Substitutions in a nanobody modelled against a winged helix-turn-helix regulator

The target is a winged helix-turn-helix transcriptional regulator from Actinomycetes, possibly a single domain of the full protein. The site spans parts of two helices, the loops following them, a short strand and the C-terminal tail. All structures and binding effects described here are computed, and none has been measured.

Target sequence: MYVYARVADHIAARIAAGELVPGSRLPGERDLAAEYGVALGTARRVIEELRDRGLVVTLPAKGTYVARPEDAA

Starting nanobody sequence: QVQLQESGGGLVQAGGSLRLSCAASGSISLIYETGWYRQAPGKQRELLASIYRTGKITYADSVKDRFTISRDNAKNTVYLQINSLKPEDTAVYYCNSLIAARGEPARLYWGQGTQVTVSS

Co-folded model of the target and the binder:
Amino acid sequence: MYVYARVADHIAARIAAGELVPGSRLPGERDLAAEYGVALGTARRVIEELRDRGLVVTLPAKGTYVARPEDAA
Amino acid sequence: QVQLQESGGGLVQAGGSLRLSCAASGSISLIYETGWYRQAPGKQRELLASIYRTGKITYADSVKDRFTISRDNAKNTVYLQINSLKPEDTAVYYCNSLIAARGEPARLYWGQGTQVTVSS
């Protein structure tokens, strides 16, 4: 299992634990890389994976946040 | 307030097929993902397949050519079609889903499981 997929699963678990609610802001890729001890490119892949799952949405000028009921899949 | 219920298990001869269902009910605001797992006696629970909010699907290598996950969004139901069954597939099959109930943070919900028994 790829490192980026493991990190994405851990973030999903944090959502399941109530640590990140719908609409809350994800850390940017640099902060995410530092938090998980991964390269910047891996953190970018993590965010891409979370978007591909529909767990998060990225909006211009607003950043990346946990998907809400009103967000299109 | 939110419940998952598996169904469709049973006794089946080797080479047979079953369709398992995972129905979510209650005050559901958003379903982020659903996974199917199994646990055989004396073994650890293993992930078989996942379906995500976008429709992205992943399978474990061990089952990717025999199992098919699908979803009916109108019914909040996820299916697992399990084909070419072998005695080694005998296990309790579970679903879980990451669901935000209305007005609440998301949580991981588990069904109670459905037994699949494959006879030789």
């Amino acid at each position: 299992m790829y490192v980026y997929a493991r990190v994405a699963d851990h973030i999903a678990a944090r959502i399941a634990a109530g640590e990140l609610v719908p609409g809350s802001r994800l850390p940017g890729e640099r902060d995410l890389a530092a938090e998980y001890g991964v390269a910047l490119g891996t953190a970018r892949r993590v965010i891409e994976e979370l978007r591909d799952r529909g767990l998060v949405v990225t909006l211009p000028a607003k950043g990346t946040y946990v998907a809400r009921p009103e967000d299109a899949a | 307030q939110v419940q998952l219920q598996e169904s469709g298990g049973g006794l089946v001869q080797a080479g047979g097929s079953l369709r398992l269902s995972c129905a979510a009910s209650g005050s559901i605001s958003l379903i982020y993902e659903t996974g199917w797992y199994r646990q055989a006696p004396g073994k650890q629970r293993e992930l078989l397949a996942s379906i995500y909010r976008t429709g992205k699907i992943t399978y474990a290598d061990s089952v990717k050519d025999r199992f098919t996950i699908s979803r009916d969004n109108a019914k909040n139901t996820v299916y697992l079609q399990i084909n070419s069954l072998k005695p080694e597939d005998t296990a309790v099959y579970y679903c879980n889903s990451l669901i935000a109930a209305r007005g609440e943070p998301a949580r991981l919900y588990w069904g109670q499981g459905t037994q699949v028994t494959v006879s030789s």

Both chains are numbered sequentially, without an antibody numbering scheme. In the starting model, the binder's CDR1 loop lies against target Leu55 and Val66 to Pro69. CDR2 meets the helix end from target Glu49 to Gly54, as well as the tail, while CDR3 touches target Ala16 and Val21. Each variant is made from, and compared with, the parent, meaning the best design up to that point.

Is predicted binding to the target diminished in the variant carrying L30I and E33G? Yes, it is greatly diminished, and the parent stays. In the parent's CDR1, Leu30 packs against target Arg68 and Pro69, while Glu33 only grazes target Ala12. The variant has no reliable pose from which to read new contacts. Isoleucine branches closer to the backbone and glycine adds flexibility, so either could disturb the loop.

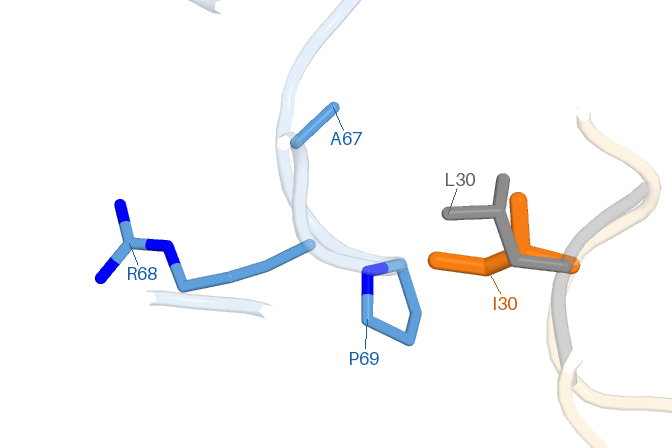
L30I is shown with the variant laid onto the parent's pose, the old side chain in gray, the new one in orange, and target Ala67, Arg68 and Pro69 in blue. The close-ups each come from a single predicted structure, whose polar contacts are dashed; the description keeps to bonds found in a majority of the models.

Might the P105Y variant be expected to bind the target more poorly? No; it should bind better, and it becomes the parent. Binder Pro105, in CDR3, rests on target Val21 alone, whereas tyrosine covers both Val21 and Gly18. Binder Ser29 also picks up a contact with target Pro69. A glycine leaves the backbone exposed, and a flat aromatic ring may be well suited to lying over this stretch of loop.

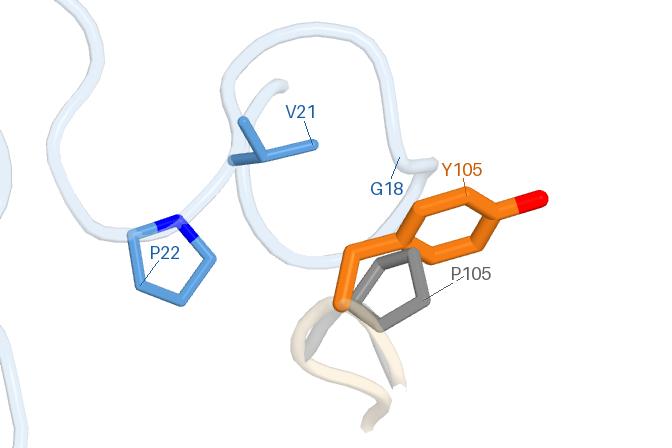
P105Y is shown with target Gly18, Val21 and Pro22.

Is the E33F variant likely to gain or lose affinity for the target? It is predicted to lose a great deal, and is set aside. Binder Glu33 makes only glancing contact with target Ala12, and with phenylalanine there the complex cannot be modelled with confidence. So slight a contact does not explain the loss. The glutamate may help shape the nanobody's own loops, which would also fit the result with glycine.

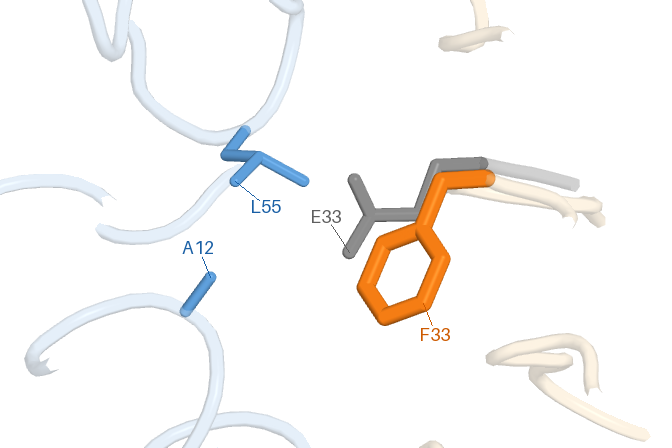
E33F is shown with target Ala12 and Leu55.

Would A100W and A106V together tighten or loosen the modelled grip on the target? They would tighten it, and both pass into the new parent. In CDR3, Ala100 hardly reaches target Pro22, and Ala106 only brushes target Ile15, Ala16 and Pro22. Now binder Trp100 packs against target Pro22 and Pro69, and binder Val106 against target Ile15 and Pro22. Binder Ser29 gives up target Pro69, and binder Tyr105 gives up target Gly18. Fuller coverage of a nonpolar patch probably outweighs these losses, though this comparison cannot divide the credit.

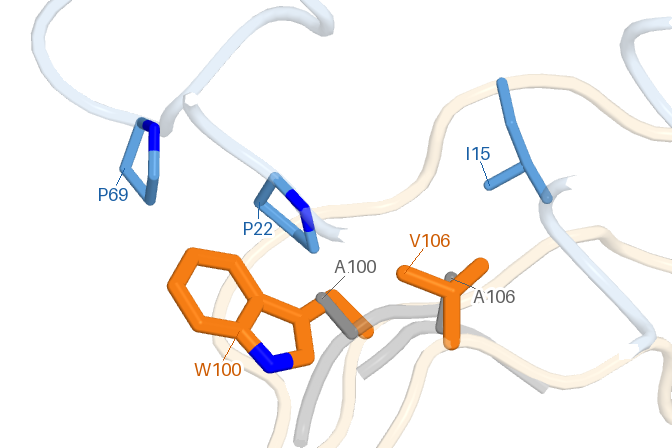
A100W and A106V are shown with target Ile15, Pro22 and Pro69.

Does T58E reduce predicted binding to the target? No, binding holds at about the same level, and the parent is retained. Binder Thr58, in CDR2, has no consistent contact with the target. Glutamate there brings a negative charge near target Glu49. Like charges repel, but at the edge of an interface water may soften the effect.

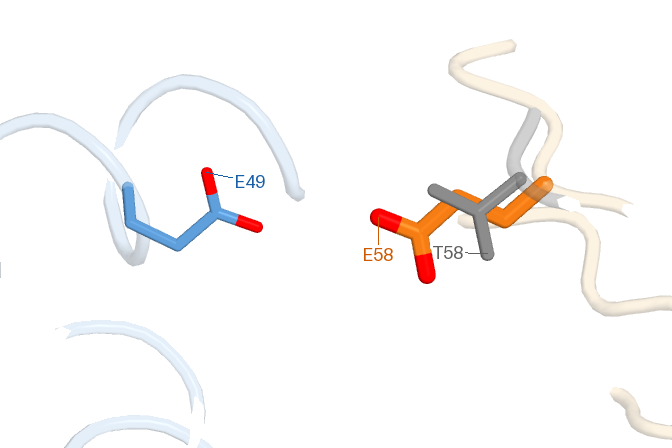
T58E is shown with target Glu49.

How would you characterise the impact of L30Y on the bound state? The modelled bound state is strongly destabilised, so leucine stays. Binder Tyr30 keeps the leucine's contacts with target Arg68 and Pro69 and adds Ala72. However, binder Arg53 loses its packing against target Gly54 and its hydrogen bond to the backbone of target Asp71. The larger ring may shift the tail away from CDR2, gaining one contact at the expense of more useful ones.

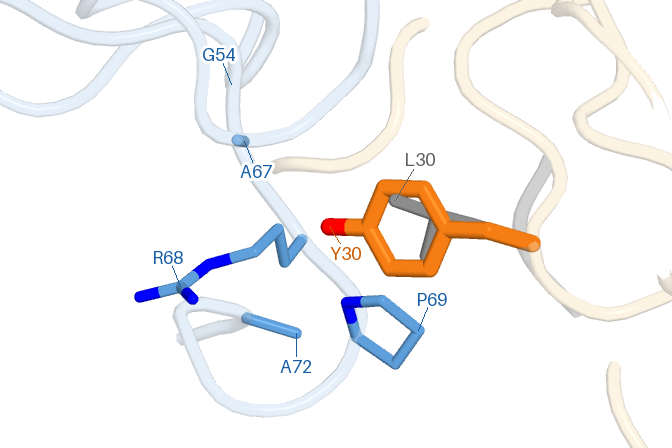
L30Y is shown with target Gly54, Arg68, Pro69 and Ala72.

Is predicted binding diminished in the variant carrying L30I and T54I? Yes, sharply, and neither substitution is kept. Binder Ile30 still touches target Arg68 and Pro69. In the parent's CDR2, Thr54 packs against target Asp52 and Arg53, hydrogen bonds to the Asp52 backbone, and forms a backbone-to-backbone bond with that arginine. Isoleucine packs against target Asp52, Gly54 and Ala73 but makes neither bond. Helix ends expose carbonyl groups that suit a hydroxyl partner, so losing the threonine is a plausible cost, although L30I may also be responsible.

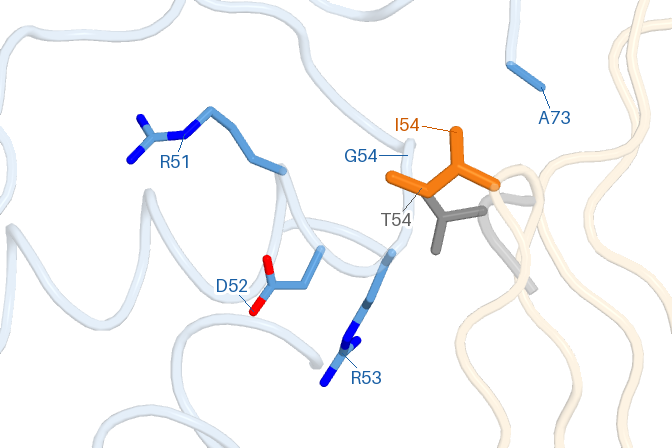
T54I is shown with target Asp52, Arg53, Gly54 and Ala73.

Might the variant with S29A and T54M be expected to bind more poorly? Yes, much poorer binding is expected, and the parent stands. Binder residue 29 only skims target Pro69, whether serine or alanine. Binder Met54 retains the backbone bond to target Arg53 and packs against that residue, Gly54 and Ala73, but the bond to target Asp52 disappears. Binder Lys56 also stops packing against Asp52, while binder Trp100 gains target Arg68. The contacts point toward position 54, without excluding a role for S29A.

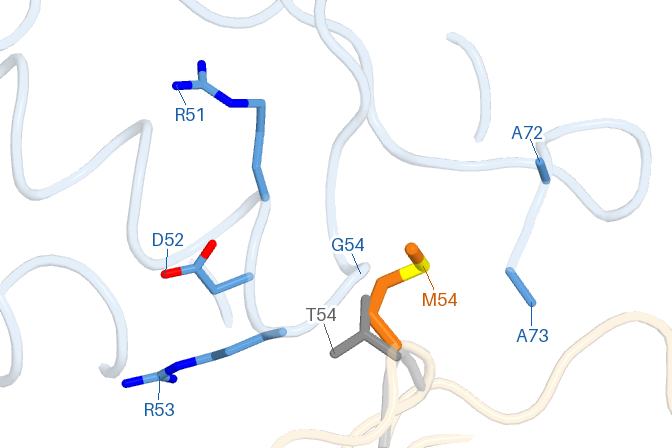
T54M is shown with target Asp52, Arg53, Gly54 and Ala73.

Is the variant with Y32E and V106Y likely to gain or lose affinity? A large loss is predicted, and both are discarded. Binder Tyr32 lies against target Leu55, Val66 and Ala67 and hydrogen bonds to the Ala67 backbone, while binder Val106 sits on target Ile15 and Pro22. No dependable pose emerges for the variant. Glutamate would put a charge against nonpolar side chains, and tyrosine could be too bulky at 106, but the two effects cannot be separated.

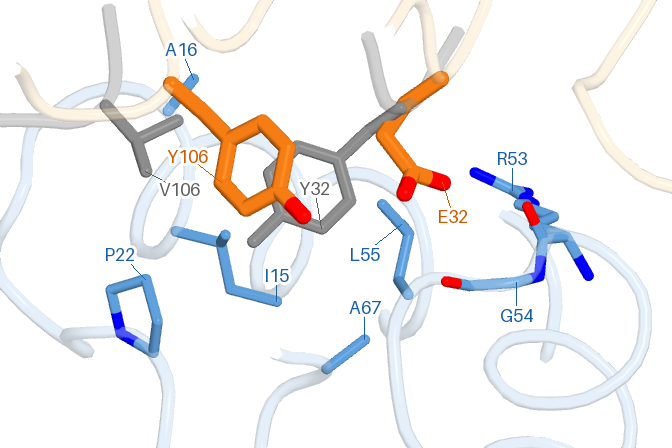
Y32E and V106Y are shown with target Ile15, Pro22, Leu55 and Ala67.

Would L30S with V106P tighten or loosen the modelled grip? The pair would loosen it considerably, so the parent remains. Binder Ser30 keeps target Pro69 but loses Arg68, and binder Pro106 keeps target Pro22 but loses Ile15. New contacts appear: binder Ser29 meets target Pro69, binder Arg53 hydrogen bonds to that proline's backbone, and binder Trp100 meets target Arg68. These apparently cannot compensate for thinner packing at the two substituted positions.

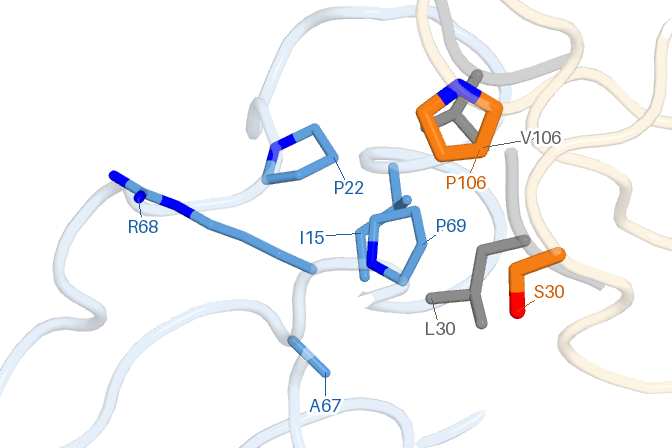
L30S and V106P are shown with target Ile15, Pro22, Arg68 and Pro69.

Do R53N and V106P together reduce predicted binding? Yes, they reduce it severely, and are not carried forward. In the parent, binder Arg53 pairs backbone to backbone with target Arg53, hydrogen bonds to the backbones of target Gly54 and Asp71, and packs against target Gly54 and Ala73. The variant's placement is too uncertain to show contacts. Asparagine is probably too short to span helix end and tail, but proline may also hurt by removing binder Val106 from target Ile15 and Pro22.

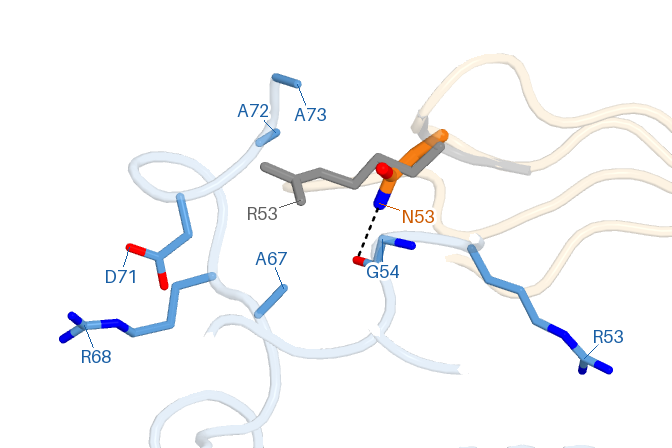
R53N is shown with target Arg53, Gly54, Asp71 and Ala73.

How would you characterise the impact of Y32L on the bound state? It is predicted to be greatly destabilised, and tyrosine is retained. The contacts of binder Tyr32 with target Leu55, Val66 and Ala67 give way to an uncertain pose. Leucine is nonpolar but shorter, and its side chain cannot hydrogen bond to the Ala67 backbone. Hydrophobicity alone seems insufficient here.

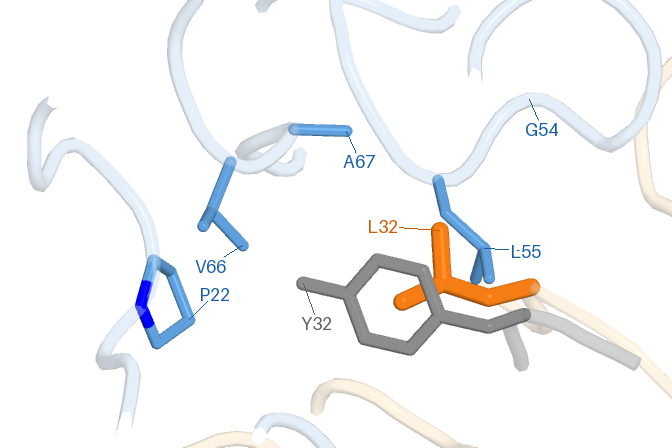
Y32L is shown with target Leu55, Val66 and Ala67.

Is predicted binding diminished in the Y52I variant? Yes, by a wide margin, leaving the parent unchanged. Binder Tyr52, in CDR2, packs against target Arg53, and with isoleucine the nanobody finds no convincing placement. An aromatic face can lie along an arginine and interact with its positive charge, an advantage that isoleucine would presumably forfeit.

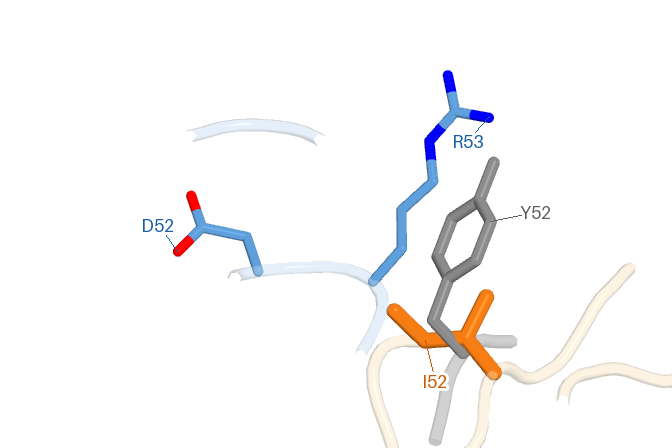
Y52I is shown with target Asp52 and Arg53.

Might the Y32F variant be expected to bind more poorly? Yes, far poorer binding is expected, and it is dropped. Binder Phe32 still packs against target Leu55 and Ala67, but the contact with target Val66 and the hydrogen bond to the Ala67 backbone are gone. The two side chains differ only by a hydroxyl, which suggests that this bond is a major part of what tyrosine provides.

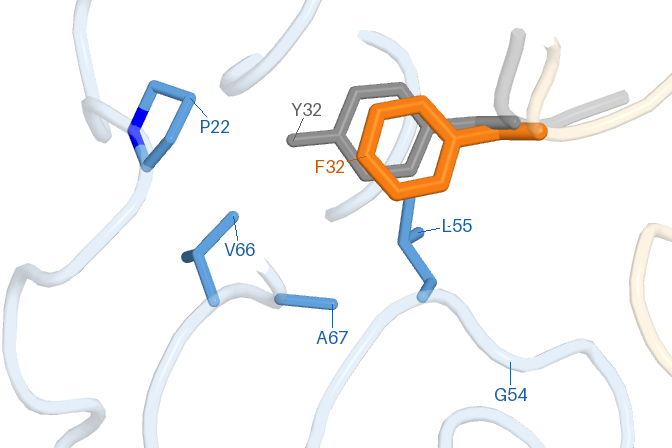
Y32F is shown with target Leu55, Val66 and Ala67.

Is the variant with T54K and L108M likely to gain or lose affinity? It is predicted to lose heavily, so the parent stays. In this parent's CDR3, Leu108 only brushes target Ala16, and methionine does likewise. Binder Lys54 keeps the backbone bond to target Arg53 and packs against it and Gly54, but loses threonine's contacts with target Asp52. Binder Lys56 also loses its packing on Asp52, and binder Arg53 its bond to target Asp71. Binder Arg53 and Trp100 gain contacts with target Ala72 and Arg68, respectively. All three replacements of binder Thr54 lose the Asp52 hydrogen bond, a likely common cause, though each comes with a second substitution.

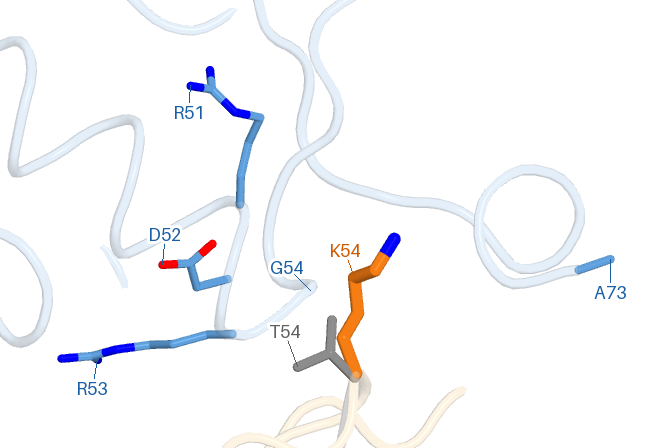
T54K is shown with target Asp52, Arg53 and Gly54.

Would W100A with V106I tighten or loosen the modelled grip? The pair would tighten it, and this variant becomes the parent. Binder Ala100 touches target Pro22 but gives up the tryptophan's contact with Pro69. Binder Ile106 keeps valine's contacts with target Ile15 and Pro22, adds Leu20 and Val21, and forms a backbone-to-backbone hydrogen bond with Leu20. Binder Tyr105 also gains target Glu19 and Leu20, so CDR3 seems to settle more closely along this loop. With alanine restored at 100, the design differs from the earlier P105Y parent only at 106, which supports isoleucine over the original alanine there.

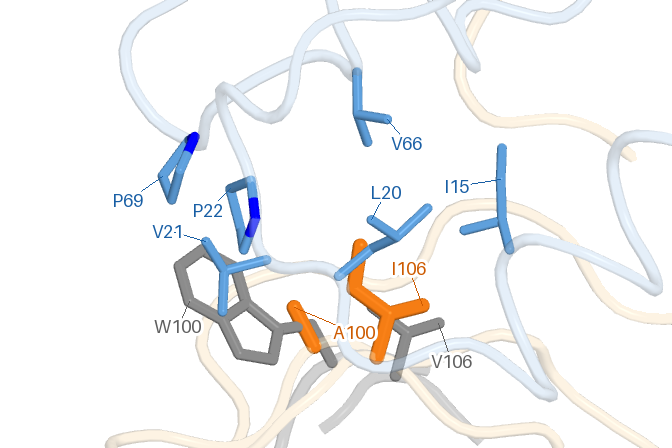
W100A and V106I are shown with target Ile15, Leu20, Val21, Pro22 and Pro69.

Does L98S reduce predicted binding? Yes, it reduces it, and leucine is kept. Binder Leu98, in CDR3, packs against target Ala16, which serine scarcely reaches. Binder Tyr105 gains packing on target Gly18, and binder Ile106 and Leu108 form backbone bonds with target Gly18 and Ala16, respectively. The loop appears to readjust, but not enough to replace the leucine's nonpolar contact.

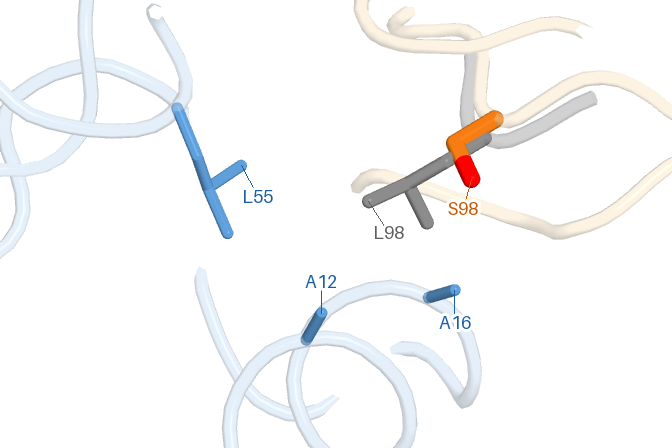
L98S is shown with target Ala12, Ala16 and Leu55.

How would you characterise the impact of L30I alone on the bound state? The computed bound state is markedly destabilised, and the parent stands. Binder Leu30 packs against target Arg68 and Pro69, whereas isoleucine holds no lasting contact, and binder Lys56 loses its packing on target Asp52. The two side chains are isomers, so shape probably matters more than size here. This substitution may also account for some of the loss in the earlier pairs containing it.

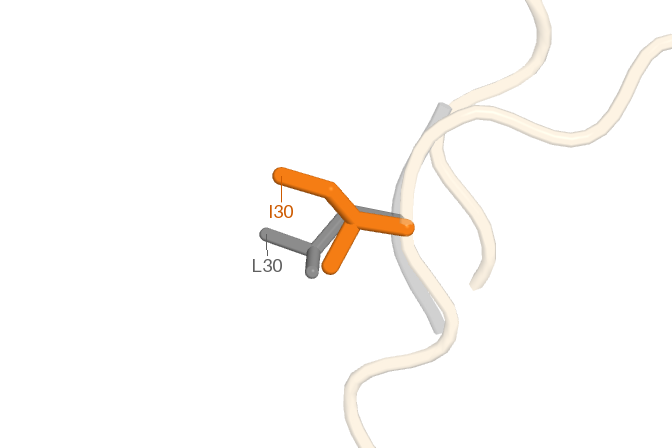
L30I is shown with the parent laid onto the variant's pose and no target residues drawn.

The best design overall is the parent produced by W100A and V106I. It differs from the start only by P105Y and A106I, is predicted to bind far better, and has a confidently modelled interface.

Final nanobody sequence: QVQLQESGGGLVQAGGSLRLSCAASGSISLIYETGWYRQAPGKQRELLASIYRTGKITYADSVKDRFTISRDNAKNTVYLQINSLKPEDTAVYYCNSLIAARGEYIRLYWGQGTQVTVSS

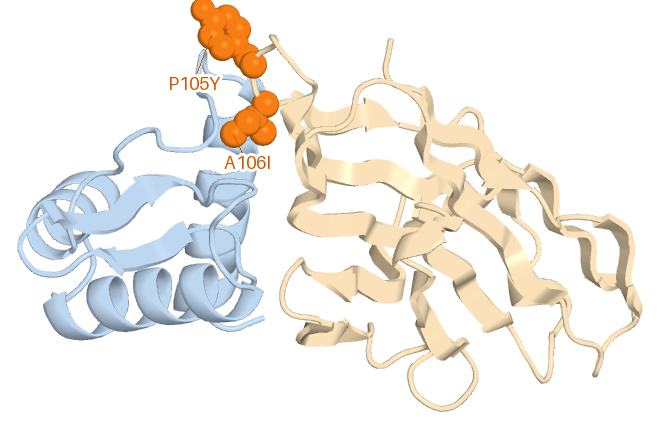
The final complex is shown with the target in pale blue, the binder in pale orange, and side chains that differ from the start as orange spheres.

For this target, the predictions favor keeping CDR1 and CDR2 intact. In CDR1, that means leucine at 30 against target Arg68 and Pro69, tyrosine at 32 with its hydroxyl available to the target's Ala67 backbone, and glutamate at 33 despite its slight contact. In CDR2, they favor tyrosine at 52 against target Arg53 and a salt bridge from binder Lys56 to target Glu49, although that lysine is never varied. A long hydrogen bond donor at binder Arg53 and a small hydroxyl side chain at binder Thr54 also appear preferred, on evidence from paired substitutions only.

The predicted gains come from CDR3, with tyrosine at 105 and isoleucine at 106 fitted against target Ile15 and the loop from Glu19 to Pro22. Leucine at 98 covers target Ala16, and alanine suffices at 100. The predictions argue against changing the size or branching of binder residue 30, shrinking 98, or placing proline or tyrosine at 106, though these last two are seen only in pairs. They also disfavor trading hydrogen bonds to the target's backbone for extra packing.